Scientist: The surface this nanobody covers is a helical stretch and a neighbouring strand on the ABM domain of the 42.8 kDa protein in the whiE locus of Streptomyces coelicolor.

Target sequence: VRVVLMLDVHDGMQQEFLDAYERIRDRVAAVPGHVSDQLCQSLENPTQWLLTSEWESAAPFLAWVNSDEHLDTVEPLATCVRDTHSLRYSVL

Starting nanobody: DVQLVESGGGLVQAGGSLRLSCAASGFLSGVLGIYWGRQAPGKGREWVSGIIIRSGSTAYAKSVKGRFTISRDNAKNTLYLQMNNLKPEDTALYYCARWDVSGSSQIYWGQGTQVTVSS

Predicted structure:
């Protein structure tokens, strides 16, 4: 499963967002079923970000996003993000 | 479904105070935080202040820090924003929002309450 998270980061909070991501990434990498992630910033609009991740299957991803550990882990993002849009794809 | 209902906006002179309320319905399971944002005419949405549900931690935008105070009541379904020392630059539609990070990671927005600060 590939998850694509499009994020709109508040004006002037790009560094805070990067710092938050850096605090999160190692914990997420240790989650069962997590394969990889990449953080990308739009070349055209610096408030637009893309976080893409790959998971072994849907089950471990759904277990993660519905867990209390997920809430604790992503807490640093709470003040940085203005809007989000999440897409999920099967990897053929 | 989640509904957010703001109230307490109005017209106030510079230096004055207002208290906004946000009544949130629905379950808070999977909710990272509840926030106040604002949008002035012709401008984008600005995050103002928020509370993290699990920790109770609060945060403020630099433009309002020291002047605005966010709080929750004991029922934990109502969010308040105490706005002191208001400036004309604070004029905006103020809305509350919640970030649901489970499943599809959705932010839900209220309709907003207008705050107008006259000089």
């Amino acid at each position: 499963v590939r998850v694509v998270l499009m994020l709109d980061v508040h004006d002037g909070m790009q560094q805070e967002f990067l710092d938050a991501y850096e605090r999160i990434r190692d914990r997420v990498a240790a989650v069962p079923g997590h394969v990889s992630d990449q953080l990308c910033q739009s070349l055209e609009n610096p408030t637009q970000w893309l976080l893409t991740s790959e998971w072994e299957s849907a089950a471990p991803f759904l277990a993660w996003v519905n867990s209390d550990e997920h809430l604790d882990t992503v807490e640093p993002l709470a003040t940085c993000v203005r809007d989000t849009h999440s897409l999920r794809y099967s990897v053929l | 479904d989640v509904q957010l209902v703001e109230s307490g906006g109005g017209l106030v002179q510079a230096g004055g105070s207002l208290r906004l309320s946000c009544a949130a319905s629905g379950f808070l399971s999977g909710v990272l935080g509840i926030y106040w944002g604002r949008q002035a005419p012709g401008k984008g949405r600005e995050w103002v202040s928020g509370i993290i549900i699990r920790s109770g931690s609060t945060a403020y935008a630099k433009s309002v820090k020291g002047r605005f105070t966010i709080s929750r009541d004991n029922a934990k379904n109502t969010l308040y924003l105490q706005m002191n020392n208001l400036k004309p630059e604070d004029t905006a539609l103020y809305y509350c929002a919640r970030w649901d990070v489970s499943g599809s990671s959705q932010i839900y927005w209220g309709q907003g309450t207008q705050v107008t600060v006259s000089s």

Colleague: The complexes are models, so every structure and binding outcome here is predicted rather than measured. Numbering runs sequentially along each chain, not by an antibody scheme. Each round mutates the current lead, the best binder so far, and is compared with it.

Scientist: Before I put S55E/S102G on the order sheet, does it hurt binding?

Colleague: Yes, predicted binding suffers badly. S55 in CDR2 hydrogen-bonds to target E75, so a glutamate there may be repelled. S102 in CDR3 only grazes target V65 and N66. The variant has no reliable pose, and either mutation could be responsible.

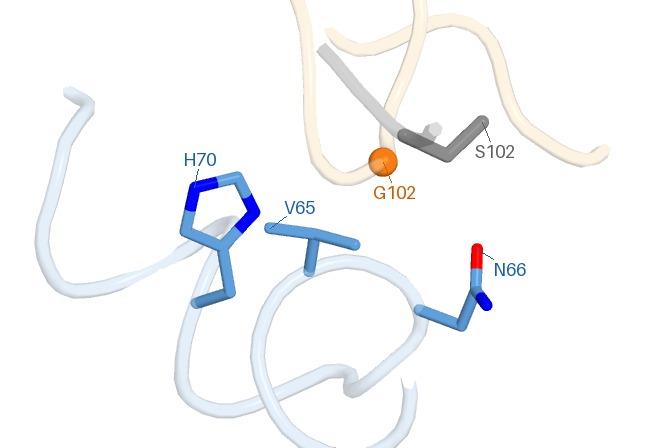
S102G overlaid on the earlier pose near target V65, N66 and H70, with the old side chain gray, the new residue orange and the target blue. Here and below, any dashes link polar atoms that lie close in one sampled model; the description keeps to bonds found in a majority of the models.

Scientist: What happens to affinity when I52T/I107Y is introduced?

Colleague: Predicted affinity falls. I52 in CDR2 rests against target E75 and A78, and I107 in CDR3 against target D83. One side chain shrinks while the other grows, but where they settle is uncertain.

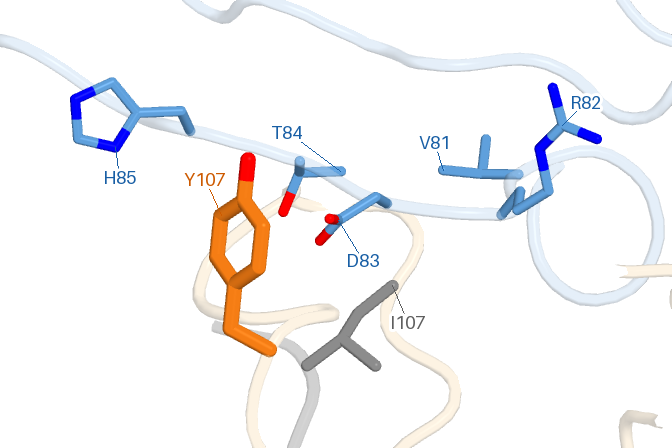
I107Y overlaid on the earlier pose, beside target V81 through H85.

Scientist: Is binding enhanced by S55Y/S104R?

Colleague: No, it is predicted to diminish. Tyrosine may be too long to keep serine's hydrogen bond to target E75. S104 in CDR3 lies near target S86 and R88, where arginine could meet a like charge. Both are inferences, with no dependable pose to check.

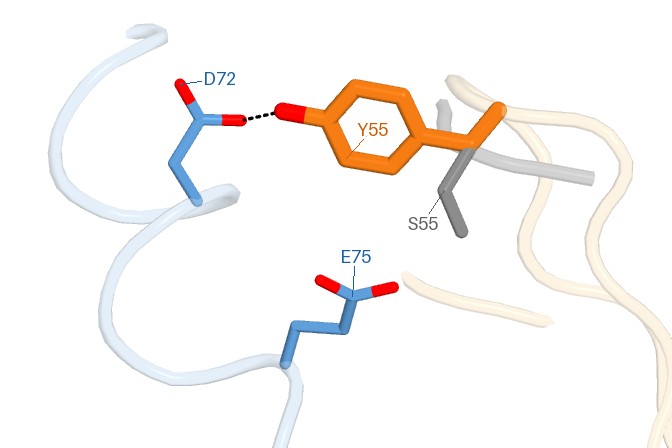
S55Y with target D72 and E75.

Scientist: Does G103V/S105Y cost us anything?

Colleague: No, it gains predicted binding and becomes the current lead. In CDR3, Y105 keeps serine's backbone hydrogen bond to target T84, adds packing against target L5, H70 and S86, and hydrogen-bonds to that histidine. Where G103 made only glancing contact, V103 leans on target R88 and forms backbone hydrogen bonds to S86 and R88.

Binder S104 now pairs backbones with target S86, and binder W99 hydrogen-bonds to target T84, though binder L32 and I52 slip off target A78. Together, the mutations seem to seat CDR3 along the target's strand.

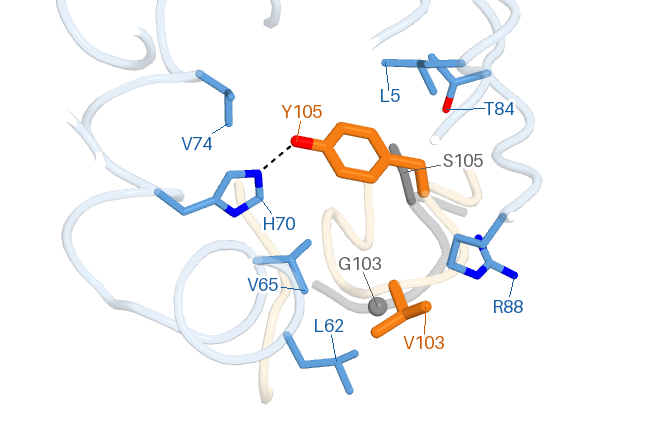
G103V/S105Y with target residues including L5, H70, T84 and R88.

Scientist: Would Y35F/R54G tighten or loosen the grip?

Colleague: Loosen it, by prediction. R54 in CDR2 forms a salt bridge with target D68 and lies against L71, neither of which glycine can reproduce. Y35 in CDR1, against target A78, loses its hydroxyl. The variant's own contacts are uncertain.

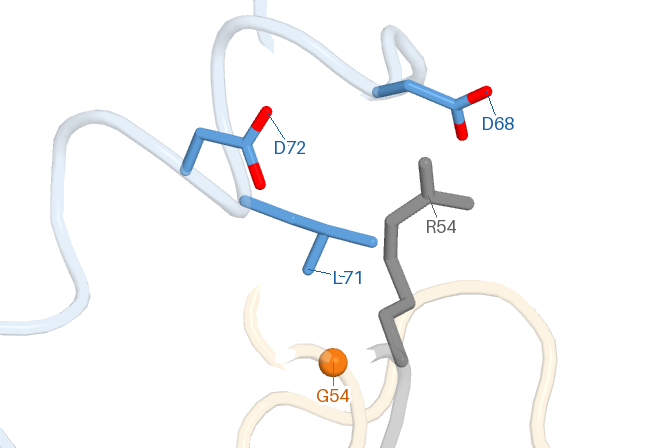
R54G with target D68, L71 and D72.

Scientist: Before I order V31M/W99I, does it hurt binding?

Colleague: Yes, modelled binding suffers severely, and no trustworthy pose emerges. W99 in CDR3 spans target L77, A78, V81 and T84, and isoleucine has neither its broad ring nor its side-chain hydrogen-bond donor. That is a plausible cause, though V31 in CDR1, which skims target L71, changes too.

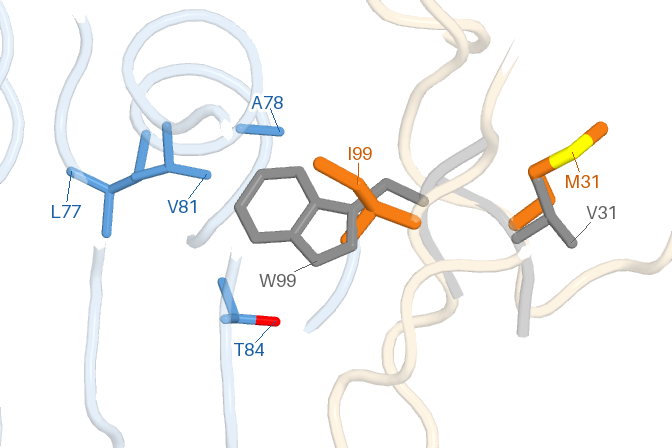
V31M/W99I with target L77, A78, V81 and T84.

Scientist: What happens to affinity with L32D/S55K?

Colleague: Computed affinity falls sharply. L32 in CDR1 sits against target V74 and E75, so aspartate would bring a negative charge to a greasy side chain and an acid. S55 only brushes target E75 in this lead, and with the pose unresolved I can't say whether lysine reaches it.

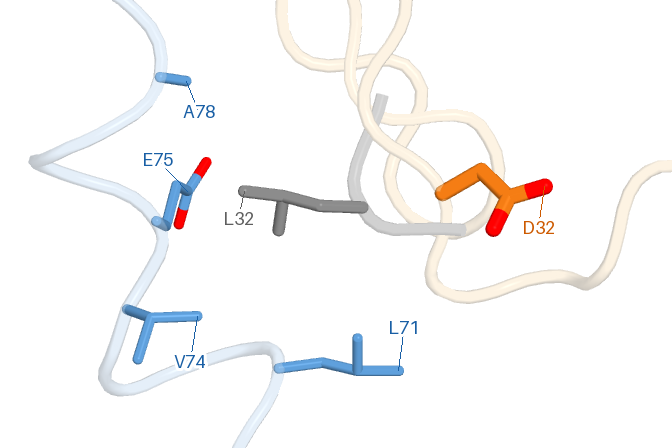
L32D overlaid on the earlier pose, with target L71, V74, E75 and A78.

Scientist: Is binding enhanced by R54K/I107K?

Colleague: No, the prediction is diminished binding, with no settled pose. Lysine keeps R54's charge but lacks its flat, forked tip for engaging target D68. Replacing I107's packing against target D83 with an opposite charge sounds attractive, but doesn't rescue this pair.

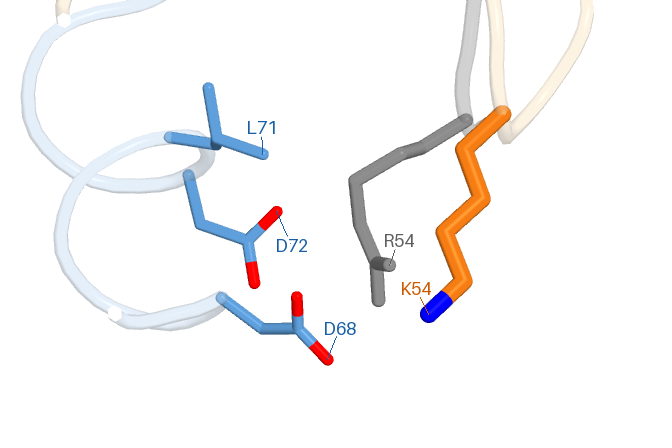
R54K overlaid on the earlier pose, with target D68, L71 and D72.

Scientist: Does S104D/Q106R cost us any binding?

Colleague: No, it is predicted to gain, and becomes the current lead. In CDR3, Q106 hardly reached target T84, whereas R106 lies against target H85. D104 keeps the backbone pairing with target S86, and its charge may suit target R88 nearby. Binder Y35 gains a hydrogen bond to the backbone of target A78, and binder I52 returns to that alanine, while binder W47 and V103 give up some contact.

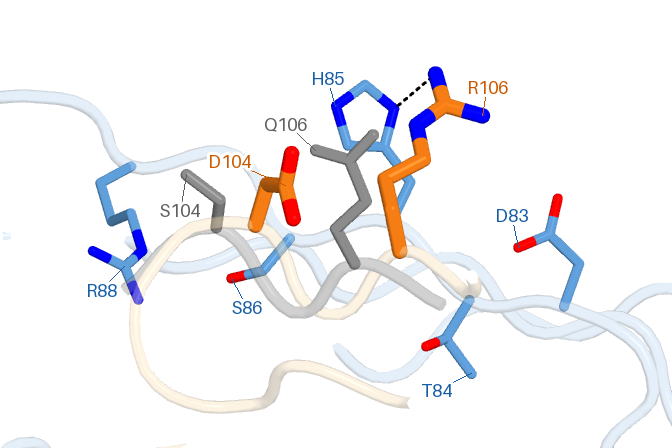
S104D/Q106R with target D83 through S86, and R88.

Scientist: Would V103G/I107V tighten or loosen the grip?

Colleague: Loosen it greatly, in the model, and the contacts don't explain why. G103 keeps the backbone hydrogen bond to target R88, and V107 rests on target D83, which I107 only grazes in this lead. Glycine might make the loop too flexible.

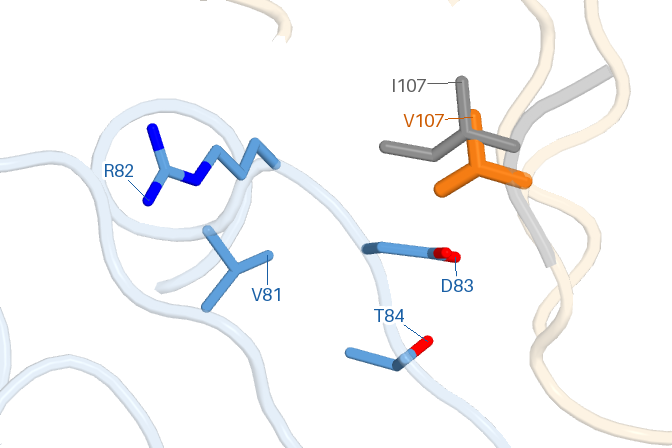
I107V with target V81 through T84.

Scientist: Before I order R54K alone, does it hurt binding?

Colleague: Yes, predicted binding suffers. Arginine bridges both D68 and D72 on the target and lies against L71, while lysine keeps only the bridge to D72. Positive charge alone seems insufficient here.

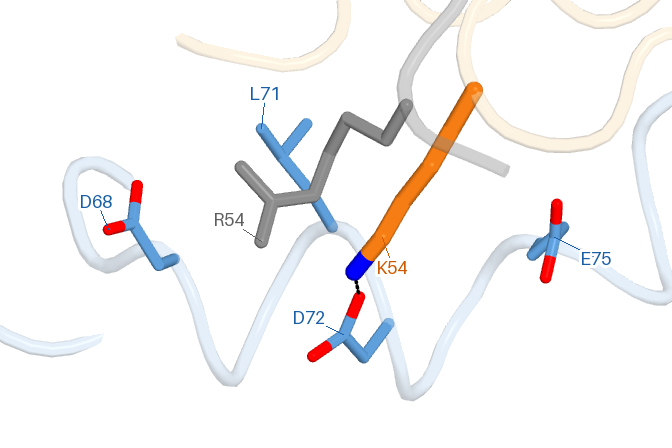
R54K with target D68, L71, D72 and E75.

Scientist: What happens to affinity with V103S?

Colleague: Predicted affinity holds about steady, and the current lead keeps valine. Both residues make the backbone hydrogen bond to target R88, which suggests that valine's hydrophobic side chain is dispensable.

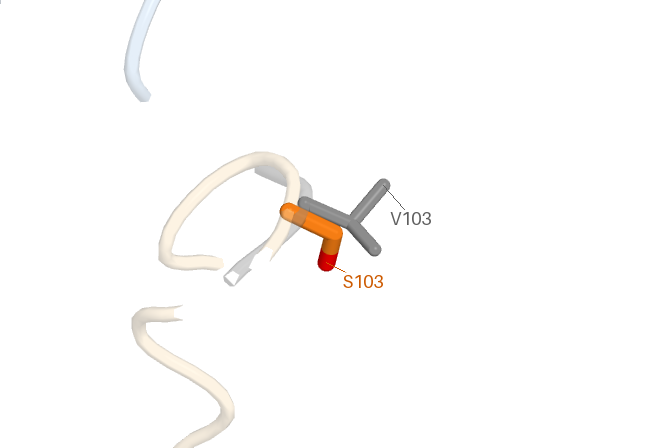
V103S, with no target residue close enough to draw.

Scientist: Is binding enhanced by R106Q/I107Q?

Colleague: No, it is greatly diminished in the prediction, with no reliable pose. The pair removes the arginine that lies on target H85 and puts a polar group where I107 skirts target V81, R82 and D83. Earlier leads managed with Q106, so the reversal may not be the whole story.

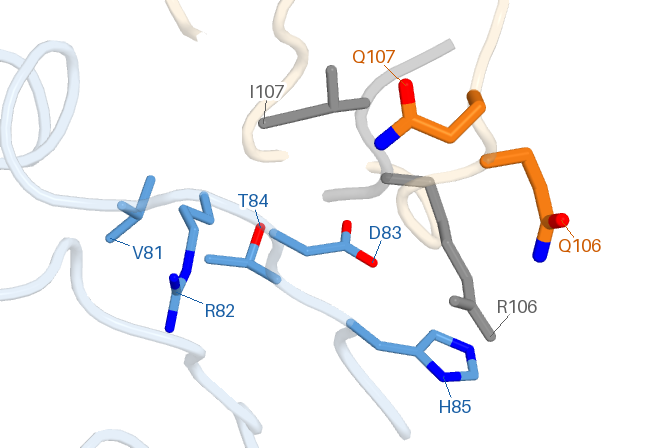
R106Q/I107Q overlaid on the earlier pose, with target V81 through H85.

Scientist: Does V103D/Y105F cost us anything?

Colleague: Yes, a great deal of predicted binding is lost. Phenylalanine lacks the hydroxyl for Y105's hydrogen bond to target H70. Aspartate at 103 puts a second acid beside the binder's own D104, which might disturb the backbone bond to target R88. The pose is uncertain, and the effects can't be separated.

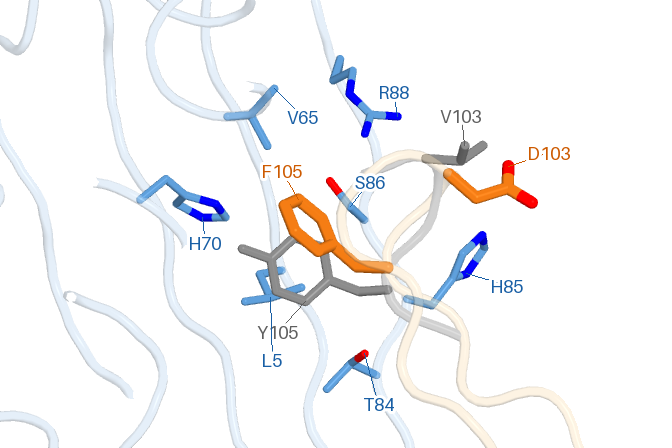
V103D/Y105F with target residues including L5, H70, S86 and R88.

Scientist: Would I52S tighten or loosen the grip?

Colleague: Tighten it greatly, by prediction, and this becomes the current lead. Isoleucine pressed against target E75 and A78, whereas serine hydrogen-bonds to E75. Binder L32 also gains contact with target L71, and binder R54 with target E75. A small donor probably suits that acid and lets its neighbours settle closer. Threonine also has a hydroxyl, but its earlier loss came paired with I107Y, and it carries an extra methyl.

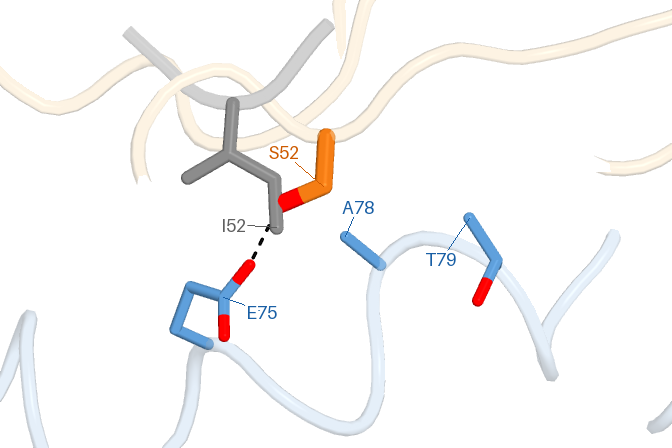
I52S with target E75, A78 and T79.

Scientist: Before W99L/R106T goes on the order sheet, does it hurt binding?

Colleague: Yes, binding is expected to suffer. Leucine just reaches target V81 and T84, giving up tryptophan's broad packing and its hydrogen bond. Threonine only grazes target H85, which R106 both lies against and hydrogen-bonds to in this lead. Binder L32 shifts from target L71 toward L77 and A78, apparently without making up the loss.

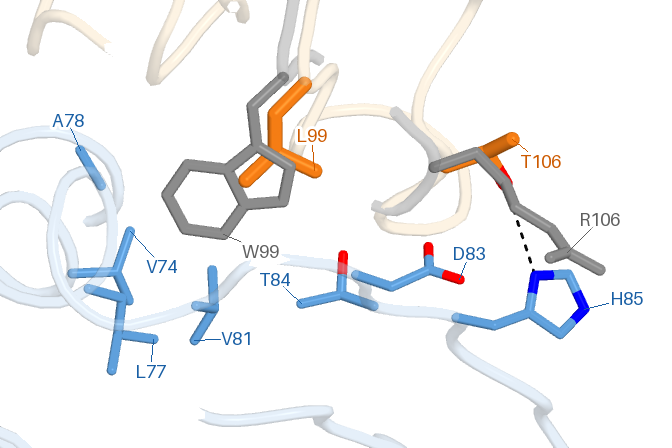
W99L/R106T with target residues including L77, A78, V81, T84 and H85.

Scientist: What happens to affinity with Y35W/R54Y?

Colleague: Modelled affinity falls steeply. Y54 loses the salt bridges to target D68 and D72 and scarcely meets L71. W35 trades the hydrogen bond to target A78's backbone for packing against V81 and R82. Aromatic bulk seems a poor substitute for those polar contacts.

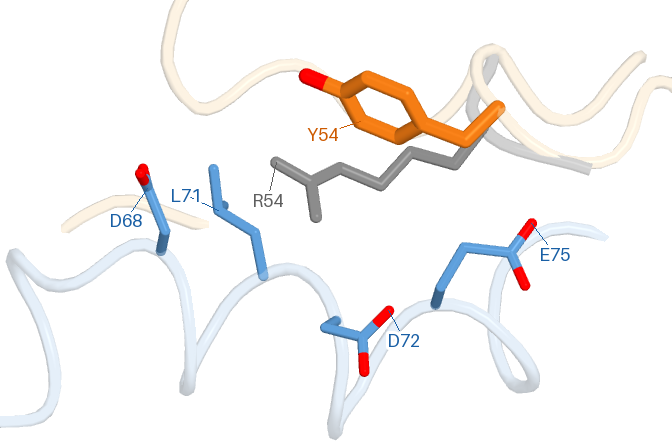
R54Y with target D68, L71, D72 and E75.

Scientist: Is binding enhanced by G33A/D104I?

Colleague: No, computed binding is diminished. Position 33 in CDR1 brushes target A78 either way, and I104 keeps the backbone pairing with target S86. The cost may be indirect: binder Y105 and R106 stop packing against target H85, and binder L32 leaves target L71.

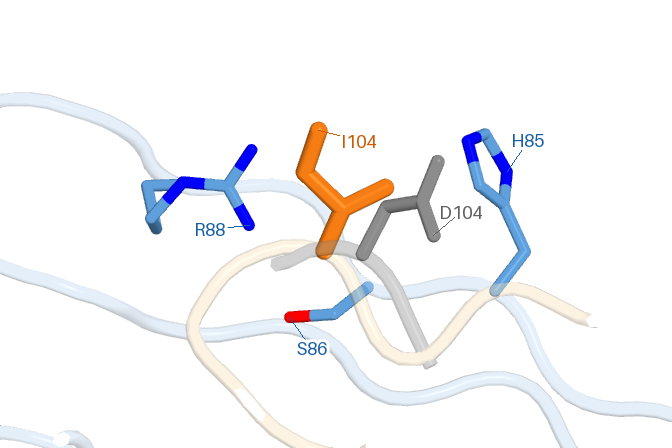
D104I with target H85, S86 and R88.

Scientist: Does S55H/V101I cost us anything?

Colleague: Yes, predicted binding drops heavily. H55 replaces serine's hydrogen bond to target E75 with a backbone bond and packing. In CDR3, I101 keeps valine's contact with target H70 and adds L71. Those contacts don't account for so large a loss, though crowding against the helix is possible.

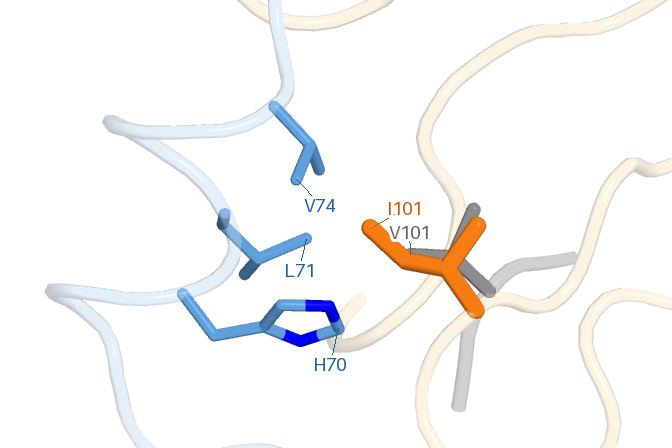
V101I with target H70, L71 and V74.

Scientist: Which design comes out best overall?

Colleague: The one carrying I52S/G103V/S104D/S105Y/Q106R. It is predicted to bind far better than the starting nanobody, and its interface is modelled with confidence.

Final sequence: DVQLVESGGGLVQAGGSLRLSCAASGFLSGVLGIYWGRQAPGKGREWVSGISIRSGSTAYAKSVKGRFTISRDNAKNTLYLQMNNLKPEDTALYYCARWDVSVDYRIYWGQGTQVTVSS

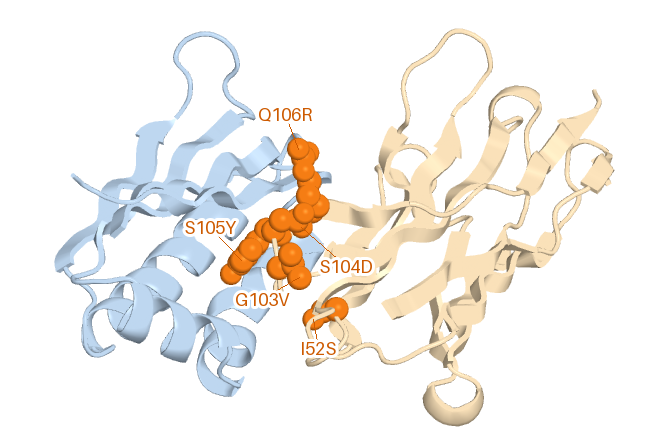
The whole final complex, with the target pale blue, the binder pale orange and side chains that differ from the start as orange spheres.

Scientist: So what does this target want from a binder?

Colleague: Along the acidic helix, the predictions favor arginine at binder position 54 to span target D68 and D72, and small hydrogen-bond donors at 52 and 55 for target E75. They favor hydrophobic L32 against target L71 and V74, Y35 bonded to the backbone of target A78, and the broad ring of W99 across target L77, A78, V81 and T84.

Along the strand, they favor backbone hydrogen bonds from CDR3 to target T84, S86 and R88, with valine or serine at binder position 103 and aspartate at 104. Binder Y105 reaches across to target L5 and H70, R106 engages target H85, and I107 rests on target D83.

They argue against replacing binder R54, even with lysine. Shrinking W99, putting charge at 32, enlarging 55, removing Y105's hydroxyl and changing I107 also look unfavorable, though those warnings rest on paired mutations.